The target is a citrate lyase holo-[acyl-carrier protein] synthase from Prevotella: MVTLNELLASRDARHAMQQQLLADHSGKTLVCLTVVVPGSVKRNRQSLVVAHAAVDAMRDAFNPEEGCLIERDLQTGYEAYLITPMPLLDAKLTATRIEDTHPLGRLFDIDIIDENGVPVSRDRVGGQPRRCLVCDHEARFCMRKRWHTQDEIWAKINQMVADYEQDHP

The starting binder is a nanobody (VHH): EVQLVESGGGLVQAGGSLRLSCAASGSISDFIAMRWYRQAPGKQRELVASITFLGYTNYVDSVKGRFTISRDNAENTLYLQMNSLKPEDTAVYYCWDRELSGGYRSYWGQGTQVTVSS

Predicted structure:
């Protein structure tokens, strides 16, 4: 279980890492991965399956040079950072395509970070809003209205991972 | 289920050219990436060239400037144009892809032999 203070510290550390990578790789595009899971358990067997699947998809889609993919397996959640020469909006289109098409993609949060440290929004590449994991409404509405319990969300996550593992033994 | 079938291999003199084809049974616009790999006798399979669904290409250093990966979405075909061939390019060449949808699975072709004589 992860405390609120630990989660806030991890957010600050991720922001600092993003700033350092942007400074070190001027003219390149920064791609950041986190895994979308509810509650205070940010690392378990299911979330690791999701994280590894996302990193594999990112390697396939971005083909990063050696040393241009950094992975952090943390109790506050898995993090990955990828540097690519791909232009900003093409990288966002690629990330959005992975999120929308991968069987676990609704659990990926693949951010493309601009030169000012700001994530690029999906609407800049014609992307649709993210869908709720449980009921297929827009995710922002379900989260804002709290339509689903953490147990319901975890039940869906567990089923998605089980189905994925059955197809990828 | 996607099937990949390579063709265009054969015997060629050093300095010659070949064009490999990989015909796919499904639409190649549905793949996140497509690639050519090769495996020489006694060697590990190595990446030769990659193309993403947006057309970004990448090559192993030993083939840069000599090989060109391309695709034809209307013909559902991936190509590898190989120019200025060298004996060290001798290998079985394999087509590979990663589908965008469905199970996000990868598929391999059966391979085509390329032999470059000196």
């Amino acid at each position: 279980m992860v405390t609120l203070n630990e989660l806030l510290a991890s957010r600050d550390a991720r922001h600092a890492m993003q700033q350092q990578l942007l400074a070190d790789h001027s003219g390149k595009t920064l791609v950041c991965l986190t895994v979308v899971v509810p509650g205070s358990v940010k690392r378990n067997r299911q979330s690791l399956v999701v994280a590894h699947a996302a990193v594999d998809a990112m390697r396939d889609a971005f083909n990063p040079e050696e040393g241009c993919l950094i992975e952090r397996d943390l109790q506050t959640g898995y993090e990955a950072y990828l540097i690519t020469p791909m232009p900003l909006l093409d990288a966002k289109l690629t990330a959005t395509r992975i999120e929308d098409t991968h069987p676990l993609g609704r659990l990926f949060d693949i951010d493309i970070i601009d030169e000012n440290g700001v994530p690029v929004s999906r609407d800049r590449v014609g992307g649709q809003p993210r869908r709720c994991l449980v009921c297929d409404h827009e995710a922002r509405f379900c989260m804002r209205k709290r339509w689903h319990t953490q147990d319901e969300i975890w039940a869906k996550i567990n089923q998605m991972v089980a189905d994925y593992e059955q197809d990828h033994p | 289920e996607v099937q990949l079938v390579e063709s265009g291999g054969g015997l060629v003199q050093a300095g010659g050219s070949l064009r490999l084809s990989c015909a796919a049974s499904g639409s190649i616009s549905d793949f996140i990436a497509m690639r050519w790999y090769r495996q020489a006798p006694g060697k590990q399979r190595e990446l030769v060239a990659s193309i993403t669904f947006l057309g970004y290409t990448n090559y192993v250093d030993s083939v840069k400037g000599r090989f060109t990966i391309s695709r034809d979405n209307a013909e559902n075909t991936l190509y590898l144009q190989m120019n200025s061939l060298k004996p060290e390019d001798t290998a079985v060449y394999y087509c590979w892809d990663r589908e965008l949808s469905g199970g996000y699975r990868s598929y391999w072709g059966q391979g085509t032999q390329v032999t470059v004589s000196s």

The site spans several helices and their adjoining loops. The target offers acidic side chains at Asp60, Glu65, Asp90 and Asp167, nonpolar surface around Ala61, Met86, Leu93 and Ile98, and nearby Arg97 and His168. Numbering runs sequentially along each chain and follows no antibody scheme. All structures and outcomes here are computed predictions, with no experimental check.

Round 1 puts tyrosine in place of Leu100 in the binder's CDR3, and predicted affinity decreases. The ring still lies against target Arg97 and Thr101, but the backbone hydrogen bond to Thr101 is gone. CDR2 also loses packing against target Asp90 and Asn63, so the cost may extend beyond this loop. Leucine stays.

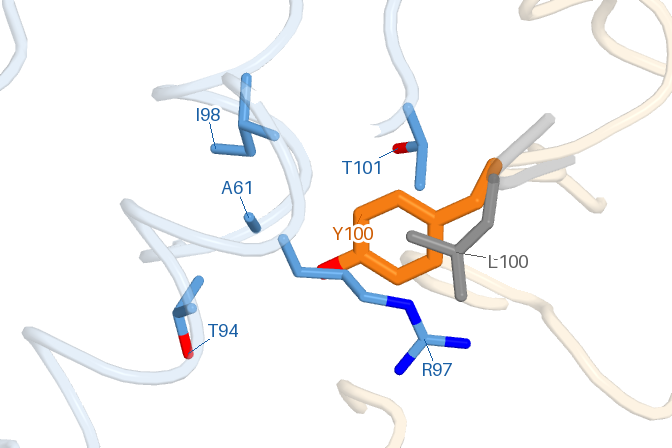
Tyrosine in place of Leu100 near target Arg97 and Thr101, with the old side chain gray, the new one orange and target residues blue. The close-ups each come from a single predicted structure, whose polar contacts are dashed; the text goes by what most predictions agree on, which may be fewer bonds.

Round 2 tries alanine in place of Ile32 and isoleucine in place of Arg35, both in CDR1, and scores far below the working design. Ile32 had rested on target Ala61 while Arg35 formed a salt bridge with target Asp60. The variant cannot be placed reliably on the target, so losing those contacts is only a plausible explanation.

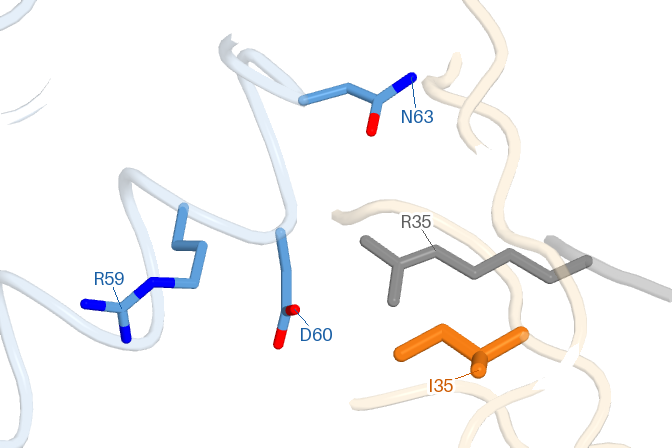
Isoleucine in place of Arg35, with target Arg59, Asp60 and Asn63.

In round 3, isoleucine in place of Arg35 comes with tryptophan in place of Tyr104, and the modelled interaction gets much weaker. Isoleucine hardly reaches target Asp60 and cannot pair with its charge. In CDR3, Tyr104 had nestled against target Ala57, His102 and Pro103, whereas tryptophan meets His168 instead. The whole binder shifts, and its Gly103 loses a backbone hydrogen bond to that histidine. Either swap could be responsible.

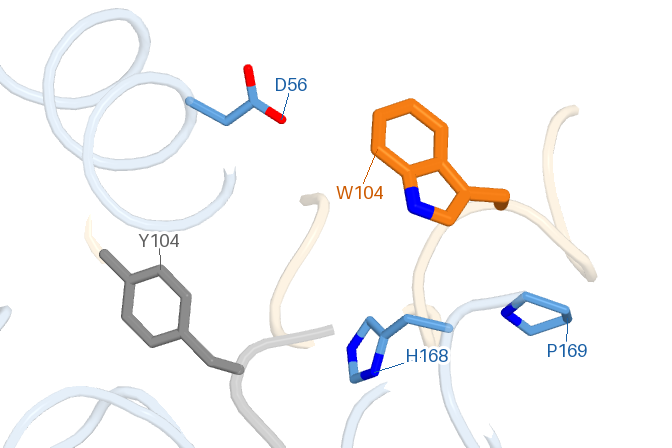
Tryptophan in place of Tyr104 near target Asp56 and His168, with the old binder overlaid on the new pose.

Phenylalanine in place of Leu54, in CDR2, is computed to be unfavorable in round 4. Leucine fits against target Asp90 and Leu93, while the ring sits on Leu93 and Thr94. Binder Tyr56 loses its hydrogen bond and packing with Asp90, and binder Phe53 loses contact with Thr94, suggesting that the bulkier residue disturbs its neighbors.

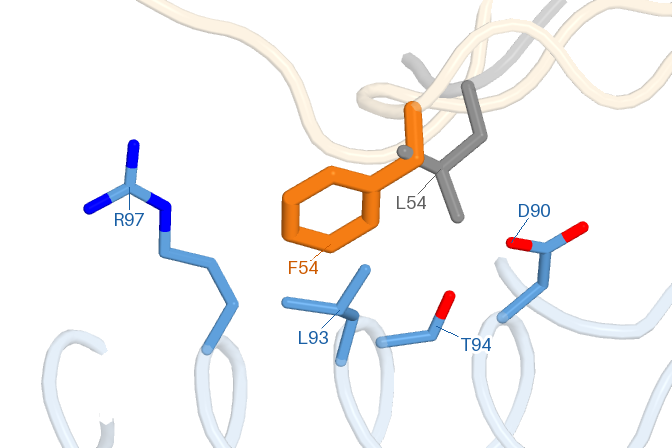
Phenylalanine in place of Leu54, with target Asp90, Leu93 and Thr94.

Round 5 combines tyrosine in place of Arg35 with leucine in place of Thr52, and predicted affinity decreases sharply. Tyrosine cannot reproduce the salt bridge to target Asp60, and leucine adds bulk where CDR2 had only grazed target Ala61. No dependable binding geometry emerges to show which matters more.

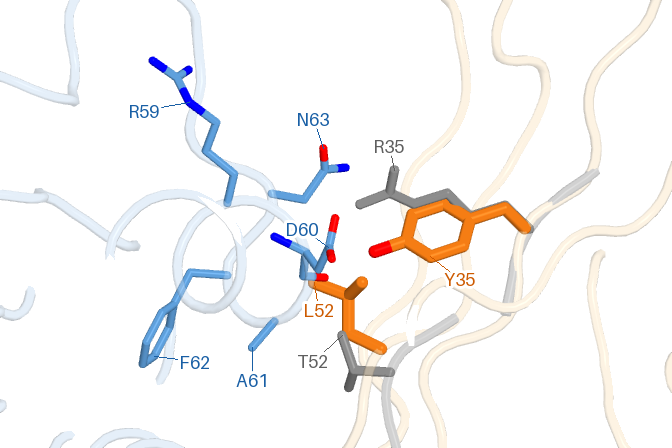
Tyrosine in place of Arg35 and leucine in place of Thr52, overlaid on the earlier pose near target Asp60 and Ala61.

With phenylalanine in place of both Leu100 and Gly103, round 6 scores about level with the working design. Both positions keep their backbone hydrogen bonds, to target Thr101 and His168 respectively. The ring at 103 adds contact with target Asp167 and binder Ile32 reaches target Ile98, but binder Phe53 leaves target Arg97. These changes may cancel out, and the starting sequence remains the working design.

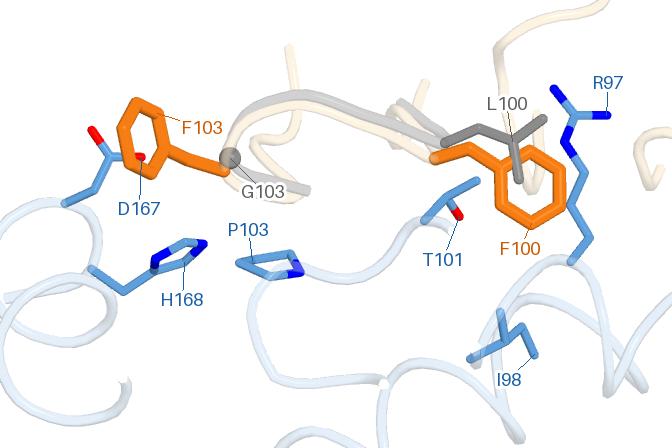
Phenylalanine in place of Leu100 and Gly103, with target Arg97, Thr101, Asp167 and His168.

Round 7 brings lysine in place of Asn58 and arginine in place of Gly102, and predicted affinity increases. In CDR2, lysine keeps asparagine's contact with target Asn63 and is long enough to donate a hydrogen bond to the backbone of target Pro64. In CDR3, glycine had just brushed target Pro103, and arginine finds no consistent partner. The contacts point toward lysine, but added positive charge may suit this acidic site generally, and neither swap is tested alone. Both carry forward.

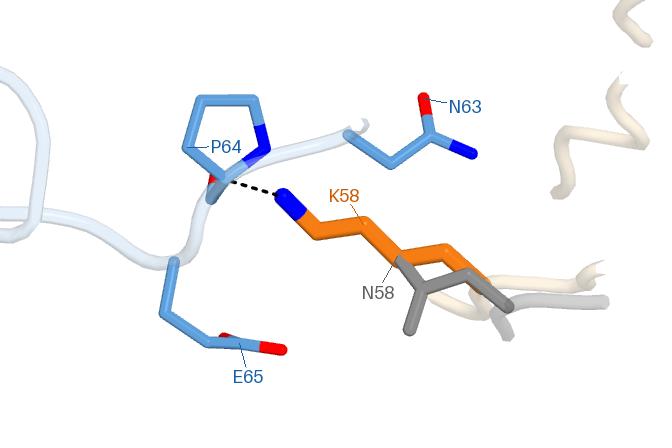
Lysine in place of Asn58, with target Asn63, Pro64 and Glu65.

Leucine in place of Arg105, in CDR3, leaves predicted affinity essentially unchanged in round 8. Arginine lay against target Asp167 and His168 and formed a salt bridge with the aspartate, while leucine keeps only the His168 contact. That bridge apparently contributes little, as often happens when pairing charges costs them their hydration. The swap is not kept.

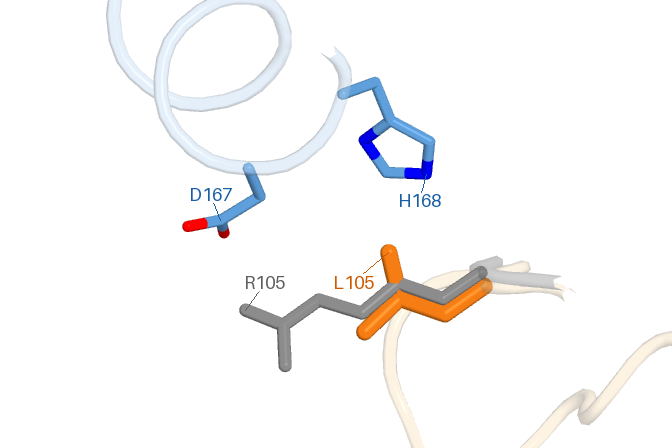
Leucine in place of Arg105, with target Asp167 and His168.

Round 9 puts alanine in place of Leu54 and glycine in place of Ser101, a pair computed to be strongly unfavorable. Alanine gives up leucine's packing on target Asp90 and Leu93, and binder Tyr56 again loses its hold on Asp90. The echo of round 4 suggests that Leu54 helps position Tyr56. Serine had no stable target contact and glycine makes only glancing ones, though a more flexible CDR3 could also contribute.

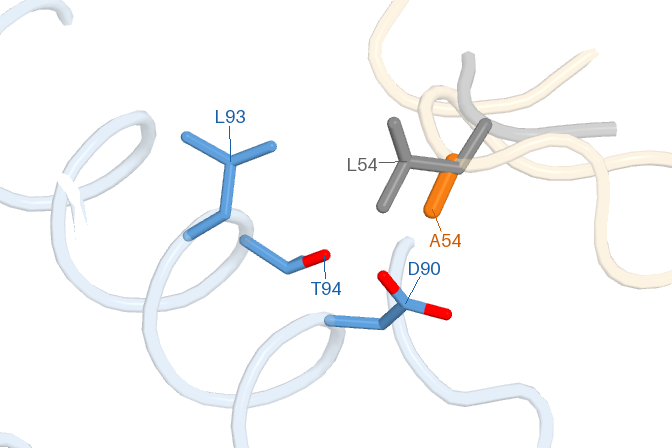
Alanine in place of Leu54, with target Asp90, Leu93 and Thr94.

In round 10, glutamine in place of Phe53 leaves the modelled interaction about as strong as before. The CDR2 ring covered target Thr94 and Arg97, whereas glutamine lies along Arg97 and hydrogen-bonds to it. The polar contact may offset the lost packing. The working design is unchanged.

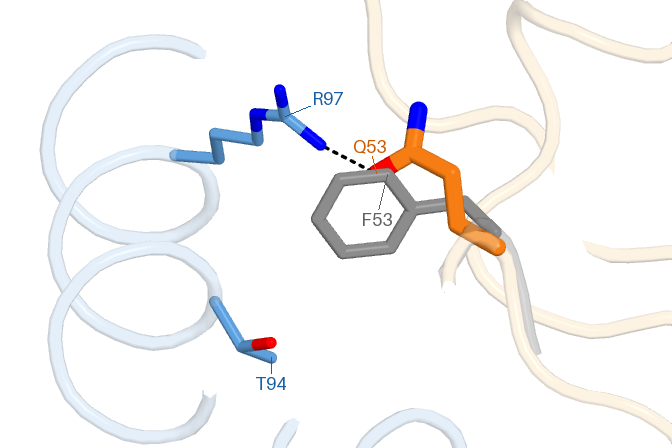
Glutamine in place of Phe53, with target Thr94 and Arg97.

Round 11, aspartate in place of Ile32, scores far below the working design. Isoleucine touched target Ala61 and Ile98. Aspartate keeps only the Ala61 contact and brings a negative charge close to target Asp60. Repulsion and lost nonpolar contact probably outweigh a new backbone hydrogen bond from binder Phe31 to target Arg97.

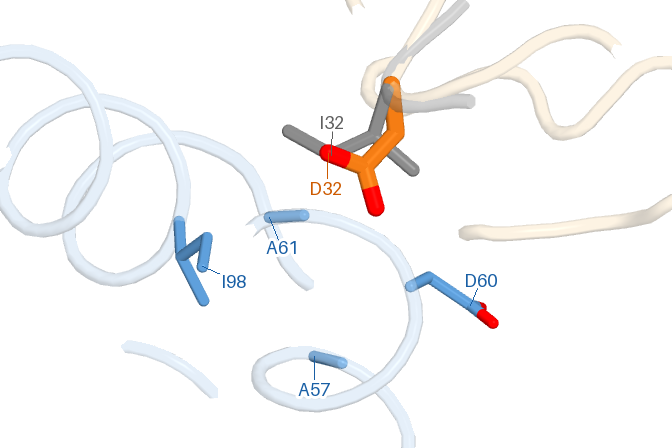
Aspartate in place of Ile32, with target Asp60, Ala61 and Ile98.

With histidine in place of Arg105 in round 12, the modelled interaction gets stronger. Histidine preserves the packing against target Asp167 and His168 and exchanges the salt bridge for a hydrogen bond to Asp167. Together with round 8, this suggests that fit matters more than charge here, perhaps because a compact ring gives up less freedom than arginine on binding. His105 joins the working design.

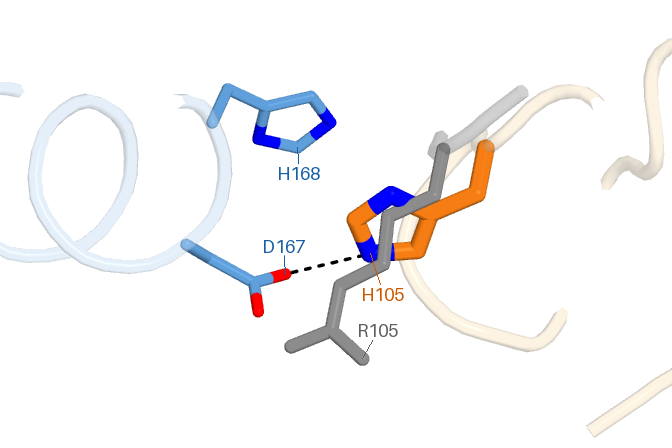
Histidine in place of Arg105, with target Asp167 and His168.

Round 13 tries glutamate in place of Gly103 and asparagine in place of His105, and predicted affinity decreases. Glutamate keeps the backbone hydrogen bond to target His168 but sets its charge beside target Asp167. Asparagine loses the Asp167 contacts and scarcely reaches His168. A salt bridge that binder Lys58 makes with target Glu65 in the working design also disappears. Any of these could contribute, and both swaps are dropped.

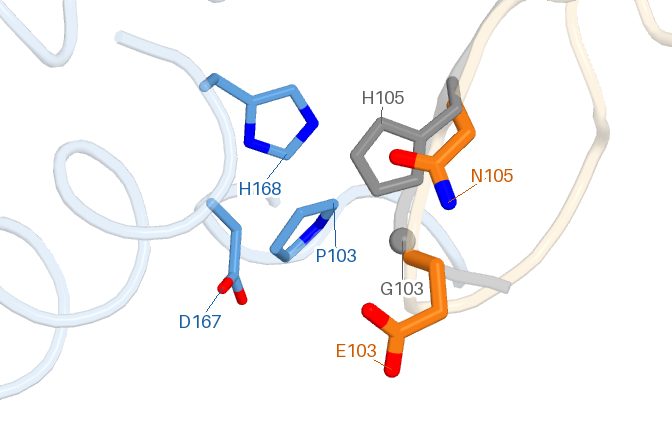
Glutamate in place of Gly103 and asparagine in place of His105, with target Asp167 and His168.

Leucine in place of Arg98, in CDR3, is computed to be highly unfavorable in round 14. Leucine still touches target Asp60, but arginine's salt bridge to it is lost. Because this is a single swap and the packing survives, it is the clearest sign that Asp60 needs a positive partner.

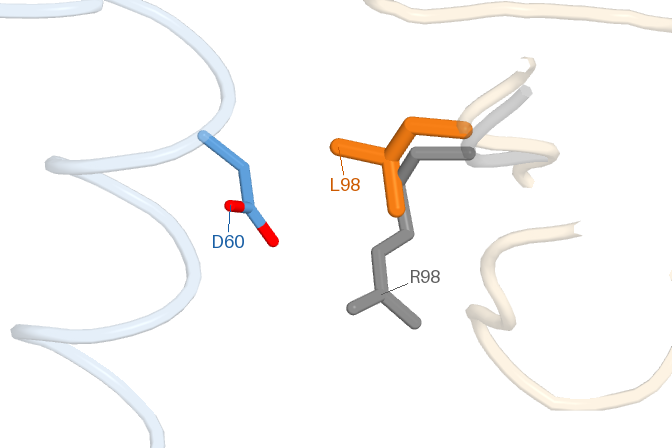
Leucine in place of Arg98, with target Asp60.

Round 15 puts methionine in place of Phe53 and scores above the working design. Methionine keeps the contact with target Arg97, gives up target Thr94 and gains nothing new, so the contacts do not explain the improvement. A flexible chain may simply settle more comfortably along the arginine. Met53 carries forward.

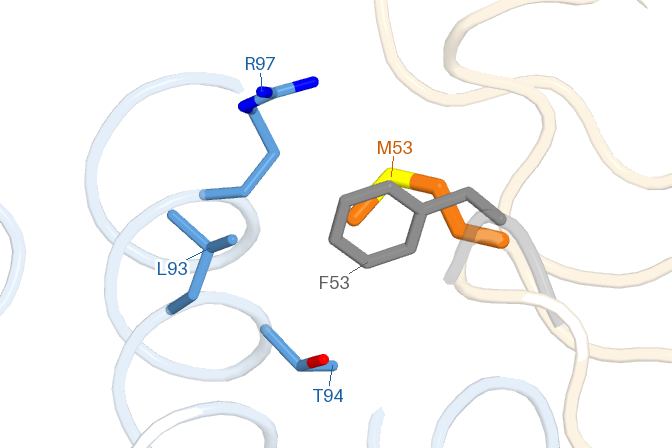
Methionine in place of Phe53, with target Leu93, Thr94 and Arg97.

Round 16 pairs lysine in place of Arg35 with methionine in place of Leu100, and predicted affinity holds about steady. Lysine preserves the salt bridge to target Asp60, consistent with charge being what counts at this position. Methionine keeps target Arg97 but loses Thr101 and His102. Binder Tyr104 trades its hydrogen bonds to the target backbone at Asp56 and Ala57 for contacts with Thr101, binder Trp96 picks up Asp60, and binder Lys58 loses its bridge to target Glu65. Neither swap is kept.

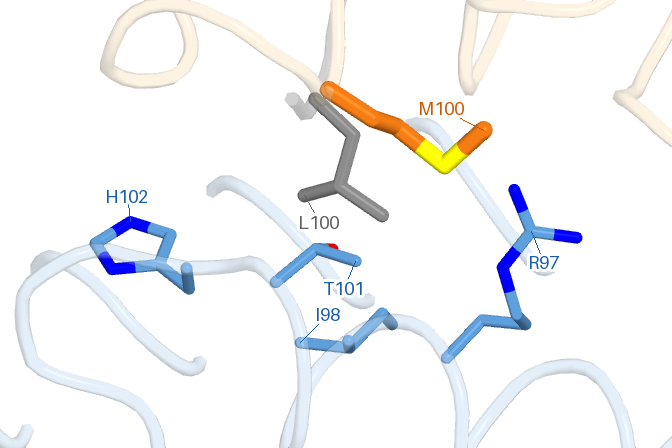
Methionine in place of Leu100, with target Arg97, Thr101 and His102.

The best design overall comes from round 15 and carries Met53, Lys58, Arg102 and His105. It scores far above the start, with a confidently predicted interface.

Its sequence is: EVQLVESGGGLVQAGGSLRLSCAASGSISDFIAMRWYRQAPGKQRELVASITMLGYTKYVDSVKGRFTISRDNAENTLYLQMNSLKPEDTAVYYCWDRELSRGYHSYWGQGTQVTVSS

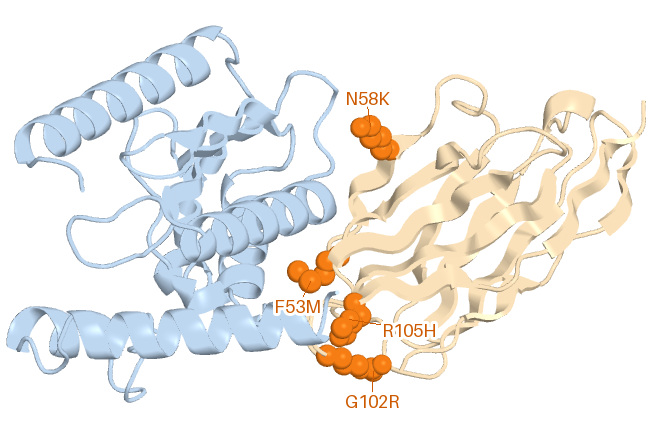
The whole final complex, with the target pale blue, the binder pale orange and side chains that differ from the start as orange spheres.

Against this target, the predictions favor positive charge around Asp60, supplied by arginine at binder position 98 and arginine or probably lysine at 35, with nonpolar Ile32 alongside. In CDR2, they favor leucine at 54, which appears to keep Tyr56 bonded to target Asp90, and methionine at 53 against target Arg97. Binder Lys58, which reaches the target loop from Asn63 to Glu65, is favored in combination with Arg102. In CDR3, histidine at 105 suits target Asp167 and His168, leucine at 100 is never bettered, and Tyr104 is well seated, although its contribution is never isolated.

The predictions argue against acidic residues next to target Asp60 or, less certainly, Asp167, against uncharged replacements for the arginines that meet Asp60, and against making binder position 54 much larger or smaller. Salt bridges are best judged individually: in these models the one from Arg98 to target Asp60 is costly to lose, while the one from Arg105 to target Asp167 is dispensable.